Nanobody substitutions against a SnoaL-like protein

A loop glycine, flanked by an aspartate and a valine, is the landmark of this site on a SnoaL-like domain-containing protein from Nocardiaceae. With no side chain, it leaves its backbone open to an approaching partner, here a nanobody of 118 residues. All the structures and binding effects described are computational predictions, and none is a laboratory measurement.

Target sequence: MSEITHADVVYGVQTAIAMYTQALDTGRTDDIVATFGAEATSEIDGVGTFQGHDALQEVYAGMVPTAPQRHLVGNIVITSWTAGEAAATSDLVFLLRGENGWAVQLLGRYEDVLVRDGDAWLFRSRKLSLTM

Starting nanobody: EVQLQASGGGLVQPGGSLRLSCAASGITLSDYFVSWYRQAPGKQREVVATISDDGKAFYQDSVEGRFTISRDMAKNTVYLQMNSLKPEDTAVYFCNALNLWERGGRYWGQGTQVTVSS

Predicted structure:
Amino acid sequence: MSEITHADVVYGVQTAIAMYTQALDTGRTDDIVATFGAEATSEIDGVGTFQGHDALQEVYAGMVPTAPQRHLVGNIVITSWTAGEAAATSDLVFLLRGENGWAVQLLGRYEDVLVRDGDAWLFRSRKLSLTM
Amino acid sequence: EVQLQASGGGLVQPGGSLRLSCAASGITLSDYFVSWYRQAPGKQREVVATISDDGKAFYQDSVEGRFTISRDMAKNTVYLQMNSLKPEDTAVYFCNALNLWERGGRYWGQGTQVTVSS
Repeated sequence: MSEITHADVVYGVQTAIAMYTQALDTGRTDDIVATFGAEATSEIDGVGTFQGHDALQEVYAGMVPTAPQRHLVGNIVITSWTAGEAAATSDLVFLLRGENGWAVQLLGRYEDVLVRDGDAWLFRSRKLSLTM
Repeated sequence: EVQLQASGGGLVQPGGSLRLSCAASGITLSDYFVSWYRQAPGKQREVVATISDDGKAFYQDSVEGRFTISRDMAKNTVYLQMNSLKPEDTAVYFCNALNLWERGGRYWGQGTQVTVSS
């Protein structure tokens, strides 16, 4: 119970990523910010780099969906880990529902560092790079 | 056809100023996040300043207080006023317009060289 396994880390990292993406796709700005540690950094290609919950709240509040959308994140690889910290990379497919149905709007890649806080894993840094 | 025309680069001494311009045709910049990126030789391209579609400005920590991003909607142009320039600001600067809700809604201008040297 007190030991953290690789599988525990994988599960925690995947949960944090899923919570972030679902909160983003449903406009739940407070829940997006809650996936980050208090001094964490989000680097968003095309937008900027933001540190701390106040800055994160401000930028993510400007990203509330105006149409049905989905961030699908896959190919999650844990590149290093300890019981308290993990690094991961993943791929993003962003879909938006337009008048002609669902379409891929963006492809991207995340580079993430997460730290464990109790039973949760929180982003310390999240970097999104867009590929088109 | 969408075009972003970046201009205003040059050679300046440390402590000097430059103003970059990014003029757009084929899109209305107020619908876009408009960013200035810079890229020094051998380094990754990085965002230094962004103005959101609702007019809010964001800055990289290293330039905050020295750089000011602004826009003139009548001229469909975004500006980057760069004051108190340092050798570390030497880079090719690019403007970028991004609209997440438009398919293929990312456009790049050509780079303009900024060199800060005595």

Numbering runs sequentially along each chain rather than by an antibody scheme. In the starting model, the nanobody's Ser35, Tyr37 and Leu98 gather around that glycine, target Gly46, while its Phe33 and Thr50 meet target Val47. Two salt bridges link nanobody Arg106 to target Asp45 and nanobody Lys56 to target Glu58. Every substitution is made in the nanobody and compared with the baseline, the best design up to that point.

1. For the T50G variant, predicted affinity for the target falls sharply relative to the baseline. Thr50, in CDR2, packs against target Val47 and hydrogen-bonds to its backbone. Glycine has no side chain for either job, and the variant has no reliable bound model. Threonine's pairing of a hydroxyl with a methyl probably suits this partly polar, partly greasy spot.

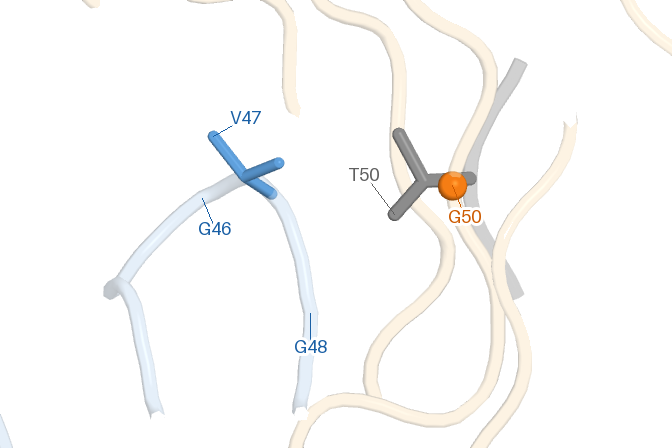
T50G beside target Gly46, Val47 and Gly48, with the old side chain in gray, the new residue in orange and the target's residues in blue. The close-ups each come from a single predicted structure, whose polar contacts are dashed; the description keeps to bonds found in a majority of the models.

2. Mutant L98N shows greatly diminished target binding in the prediction. Leu98, in CDR3, lies against target Gly46 and Leu130, whereas the asparagine variant cannot be placed with confidence. An amide is shorter and needs hydrogen-bond partners, so it is likely a poor replacement for hydrocarbon next to the target's leucine.

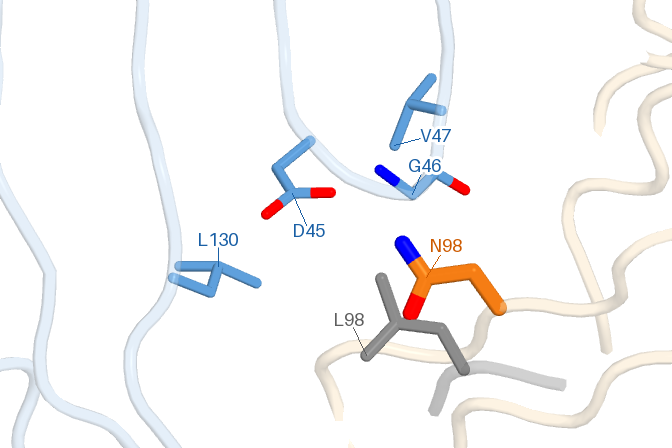
L98N with target Asp45, Gly46, Val47 and Leu130.

3. The computed consequence of S35Q for complex formation is a large loss. Ser35, in CDR1, hydrogen-bonds to the backbone of target Gly46. Glutamine can form such bonds too, but no convincing complex emerges with it. Its amide sits farther from the main chain and presumably overshoots a partner that serine just reaches.

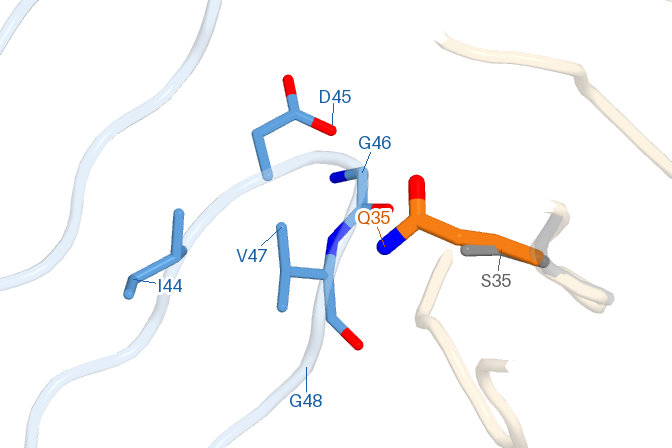
S35Q laid onto the baseline pose, with the target stretch from Ile44 to Gly48.

4. With F33W, predicted affinity rises. Phe33, in CDR1, packs only on target Val47. Tryptophan keeps that contact and extends to target Val59, Gly62 and Met63, so the larger ring appears to cover a nonpolar patch beyond phenylalanine's reach. Elsewhere, the nanobody's own Val47 now meets target Val47, and its Trp101 meets target Pro65. F33W is carried forward as the baseline.

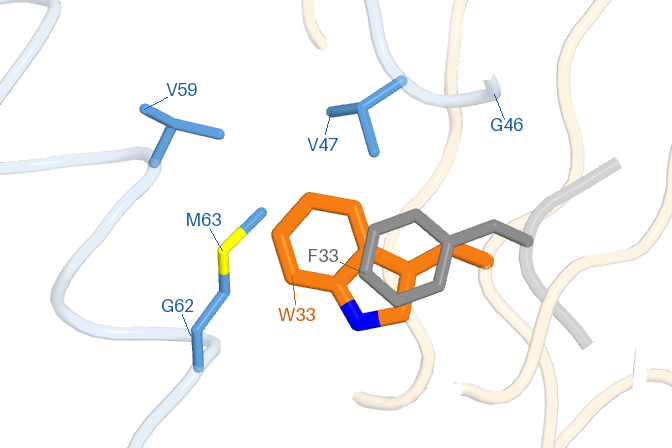
F33W with target Val47, Val59, Gly62 and Met63.

5. Mutant W33V binds far more weakly than the new baseline in the modelling. The indole it removes spans target Val47, Val59, Gly62 and Met63, and with valine the binding mode is uncertain. Valine is nonpolar but short, which suggests that this position needs reach and surface area as well as hydrophobicity.

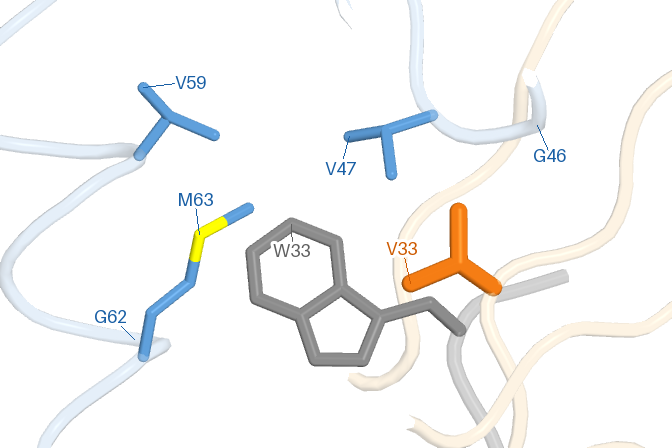
W33V with target Val47, Val59, Gly62 and Met63.

6. R106D brings a large predicted loss in complex formation. In the baseline, CDR3 Arg106 forms a salt bridge with target Asp45 and packs against target Met132. The aspartate variant finds no dependable pose. It gives up the long, positive side chain and would set one carboxylate near another, a likely source of repulsion.

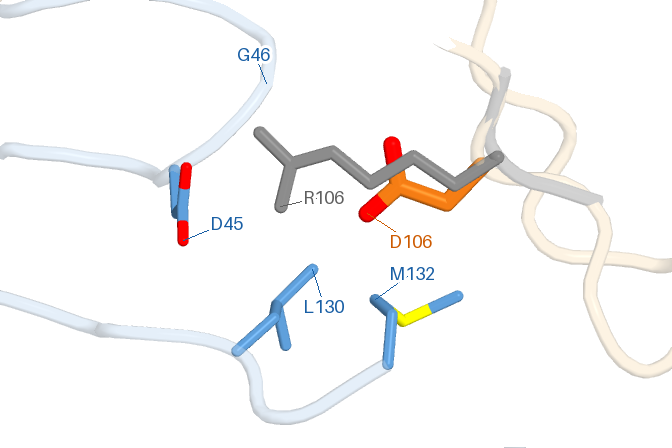
R106D laid onto the baseline pose, with target Asp45, Leu130 and Met132.

7. For the R106T variant, predicted affinity drops steeply. Threonine is neutral and should not repel target Asp45, yet this complex is also poorly defined. Repulsion alone therefore seems insufficient to explain the position. Both replacements lack arginine's positive charge and its reach to target Met132, and these variants do not separate the two.

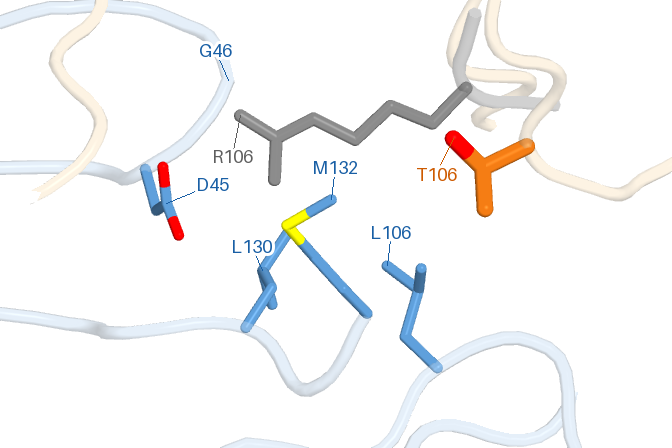
R106T with target Asp45, Leu130 and Met132.

8. Mutant L98W has much diminished predicted binding. Leucine fits against target Gly46 and Leu130, but tryptophan yields no trustworthy arrangement of the two proteins. It supplies ample nonpolar surface, so the likely difficulty is accommodating a broad, rigid ring so close to the target backbone.

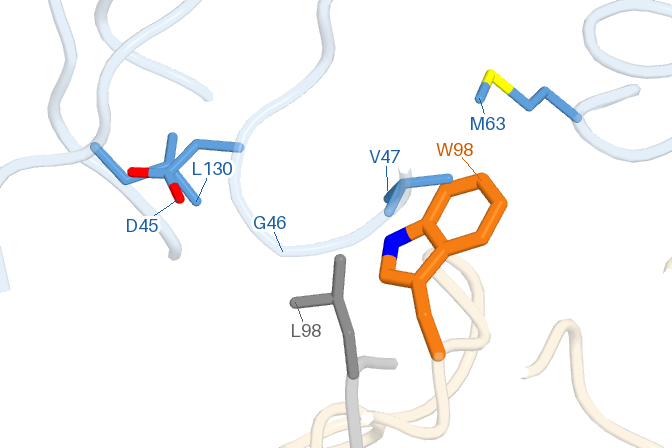
L98W with target Gly46, Val47, Met63 and Leu130.

9. The modelled effect of S35D on the complex is a heavy loss. Serine's hydroxyl can donate or accept a hydrogen bond at the backbone of target Gly46, while a charged aspartate can only accept. The variant's pose is unresolved. Extra bulk, as with glutamine, may be compounded here by the cost of burying a charge.

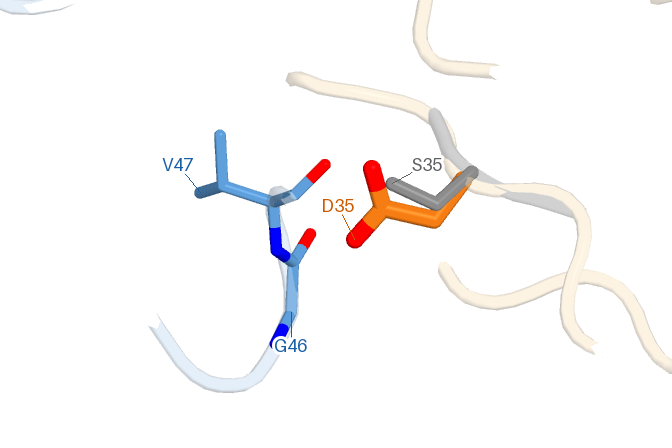
S35D laid onto the baseline pose, with target Gly46 and Val47.

10. For the L100Q variant, predicted affinity falls. Leu100, in CDR3, only grazes target Phe94, and glutamine actually packs against that ring, so the contacts alone do not explain the decline. One possibility is that the amide gives up water in largely nonpolar surroundings without gaining a hydrogen bond in return.

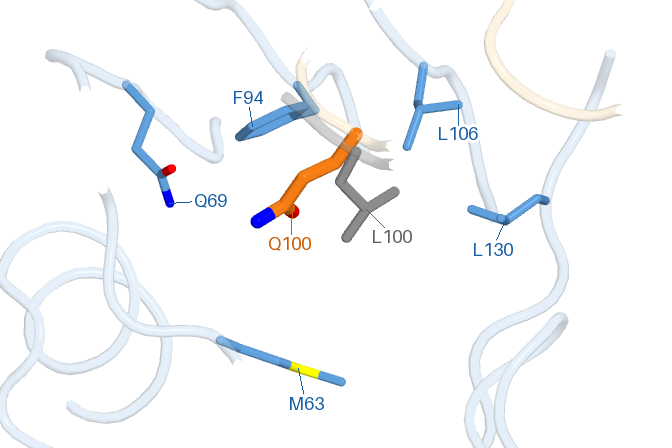
L100Q with target Met63, Gln69, Phe94 and Leu130.

11. Mutant W33Q shows a severe reduction in computed binding. Tryptophan's packing across target Val47, Val59, Gly62 and Met63 gives way to a complex that cannot be modelled with confidence. Glutamine is longer than valine, but flexible and polar. Together the variants at this position point to a need for a broad aromatic face.

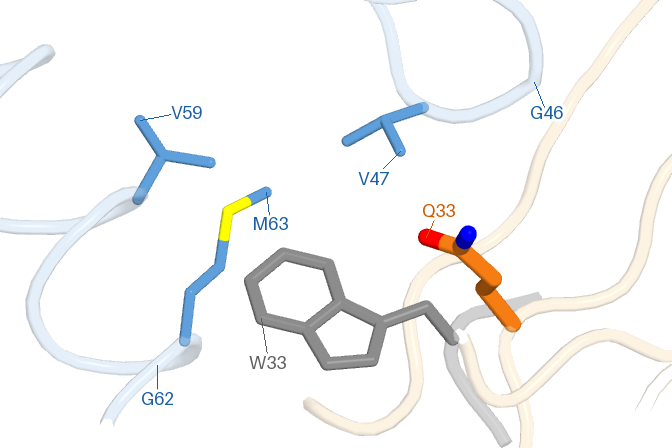
W33Q with target Val47, Val59, Gly62 and Met63.

12. L98F carries a large predicted cost for complex formation. Exchanging leucine for phenylalanine is often mild, yet it leaves no credible binding mode here. As with tryptophan, a flat ring probably cannot settle into the space that the branched leucine occupies against target Gly46 and Leu130.

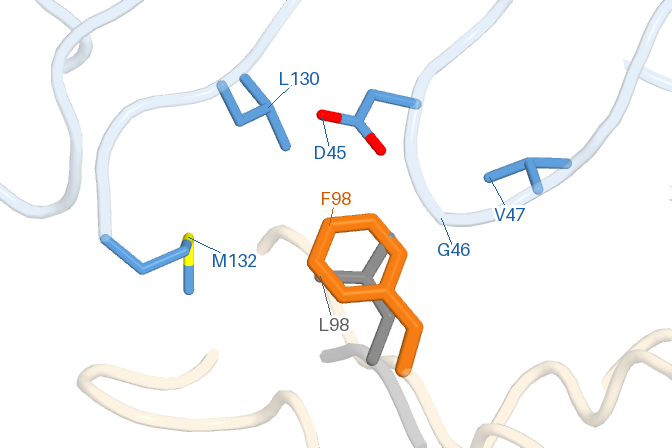
L98F with target Gly46, Val47, Leu130 and Met132.

13. With T50P, predicted affinity falls far below the baseline. Proline retains some hydrocarbon that might pack on target Val47, but it has no hydroxyl for that residue's backbone and may distort the nanobody's own strand. Its pose is uncertain. Glycine and proline both lose the hydrogen bond, although both also alter backbone behaviour, so the hydroxyl's share remains unclear.

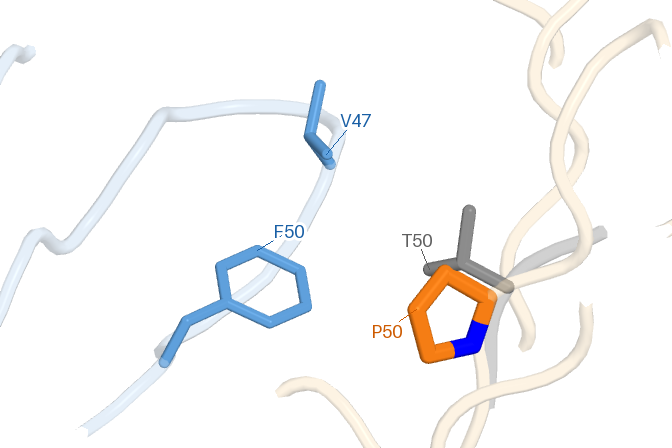
T50P with target Val47 and Phe50.

14. Mutant S35I is predicted to bind much more weakly. Isoleucine puts branched hydrocarbon where serine hydrogen-bonds to the backbone of target Gly46, and no firm model of the complex results. Neutral polar, acidic and nonpolar replacements have now all fared badly. Each is larger than serine, which suggests a tight space suited to a small hydroxyl.

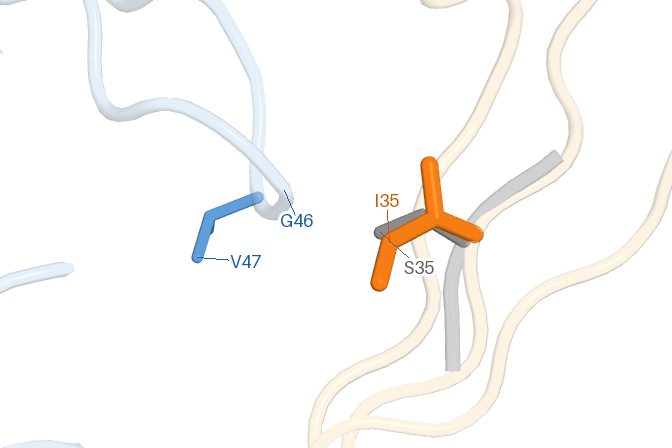
S35I with target Gly46 and Val47.

15. The computed consequence of L98E is a large loss of binding. Glutamate replaces the packing on target Gly46 and Leu130 with a negative charge, not far from target Asp45, and the variant has no well-supported pose. Considering asparagine and the aromatics too, the position seems to demand both leucine's nonpolar character and its shape.

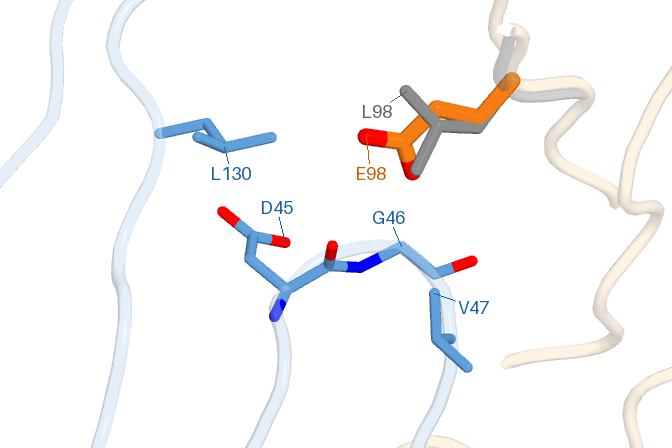
L98E laid onto the baseline pose, with target Asp45, Gly46 and Leu130.

16. For the L100F variant, predicted affinity rises sharply. Where leucine merely brushes target Phe94, phenylalanine packs on target Val47, Met63 and Leu130. The ring appears to fill a hydrophobic recess that leucine underfills and that would suit glutamine poorly. CDR3 also adjusts: Trp101 leaves target Pro65, and its backbone takes over the hydrogen bond to target Gln105 from nanobody Arg103. The baseline becomes F33W+L100F.

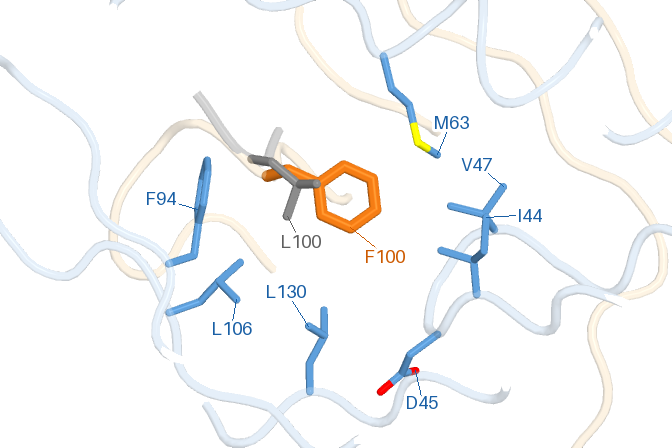
L100F with target Ile44, Val47, Met63, Phe94 and Leu130.

17. Mutant S52N shows enhanced target binding in the prediction. Ser52, in CDR2, has no steady contact with the target, and asparagine makes only a glancing one with target Gly62. Meanwhile the backbone hydrogen bond to target Gln105 returns from nanobody Trp101 to Arg103. These small changes do not clearly account for the gain. S52N is retained.

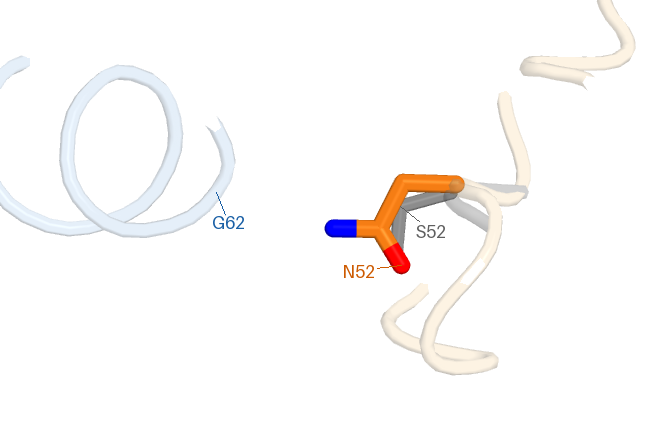
S52N with target Gly62.

The best design overall is F33W+S52N+L100F, which has a confidently modelled interface and is predicted to bind far better than the starting nanobody.

Final sequence: EVQLQASGGGLVQPGGSLRLSCAASGITLSDYWVSWYRQAPGKQREVVATINDDGKAFYQDSVEGRFTISRDMAKNTVYLQMNSLKPEDTAVYFCNALNFWERGGRYWGQGTQVTVSS

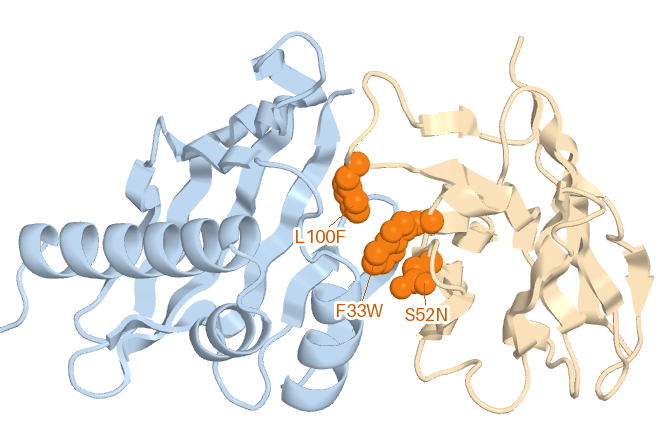
The whole final complex, with the target in pale blue, the nanobody in pale orange and the side chains that differ from the start as orange spheres.

Around target Gly46, the predictions favor a close and exact fit. The nanobody needs small hydroxyl side chains at Ser35 and Thr50 to meet the backbone of target Gly46 and Val47, and an aliphatic Leu98 against target Gly46, Leu130 and Met132. Beside them, the long, positive Arg106 pairs with target Asp45 and lies along Met132.

On the nonpolar surface around target Val47 and Met63, the predictions favor aromatic bulk. Nanobody Trp33 reaches across to target Val59 and Gly62, and Phe100 extends to target Ile44 and Leu130 in the final model. Asparagine is preferred to serine at nanobody position 52, for reasons that remain unclear.

Several other nanobody residues support the final interface, though none was varied. Tyr37 hydrogen-bonds to the backbone of target Gly46, Val47 packs on target Val47 and Gly48, and Phe58 rests on target Phe50, Glu58 and Val59. Trp101 packs on target Met63, Phe94 and Leu96 and hydrogen-bonds to Gln69, while Arg103 hydrogen-bonds to target Val104 and Gln105.

The changes to avoid in the nanobody, on these predictions, are larger side chains at 35, glycine or proline at 50, polar or aromatic residues at 98, short neutral or acidic residues at 106, valine at 33, and glutamine at 33 or 100. The models reward added bulk where there is nonpolar surface to cover and penalize it against the backbone of the glycine loop.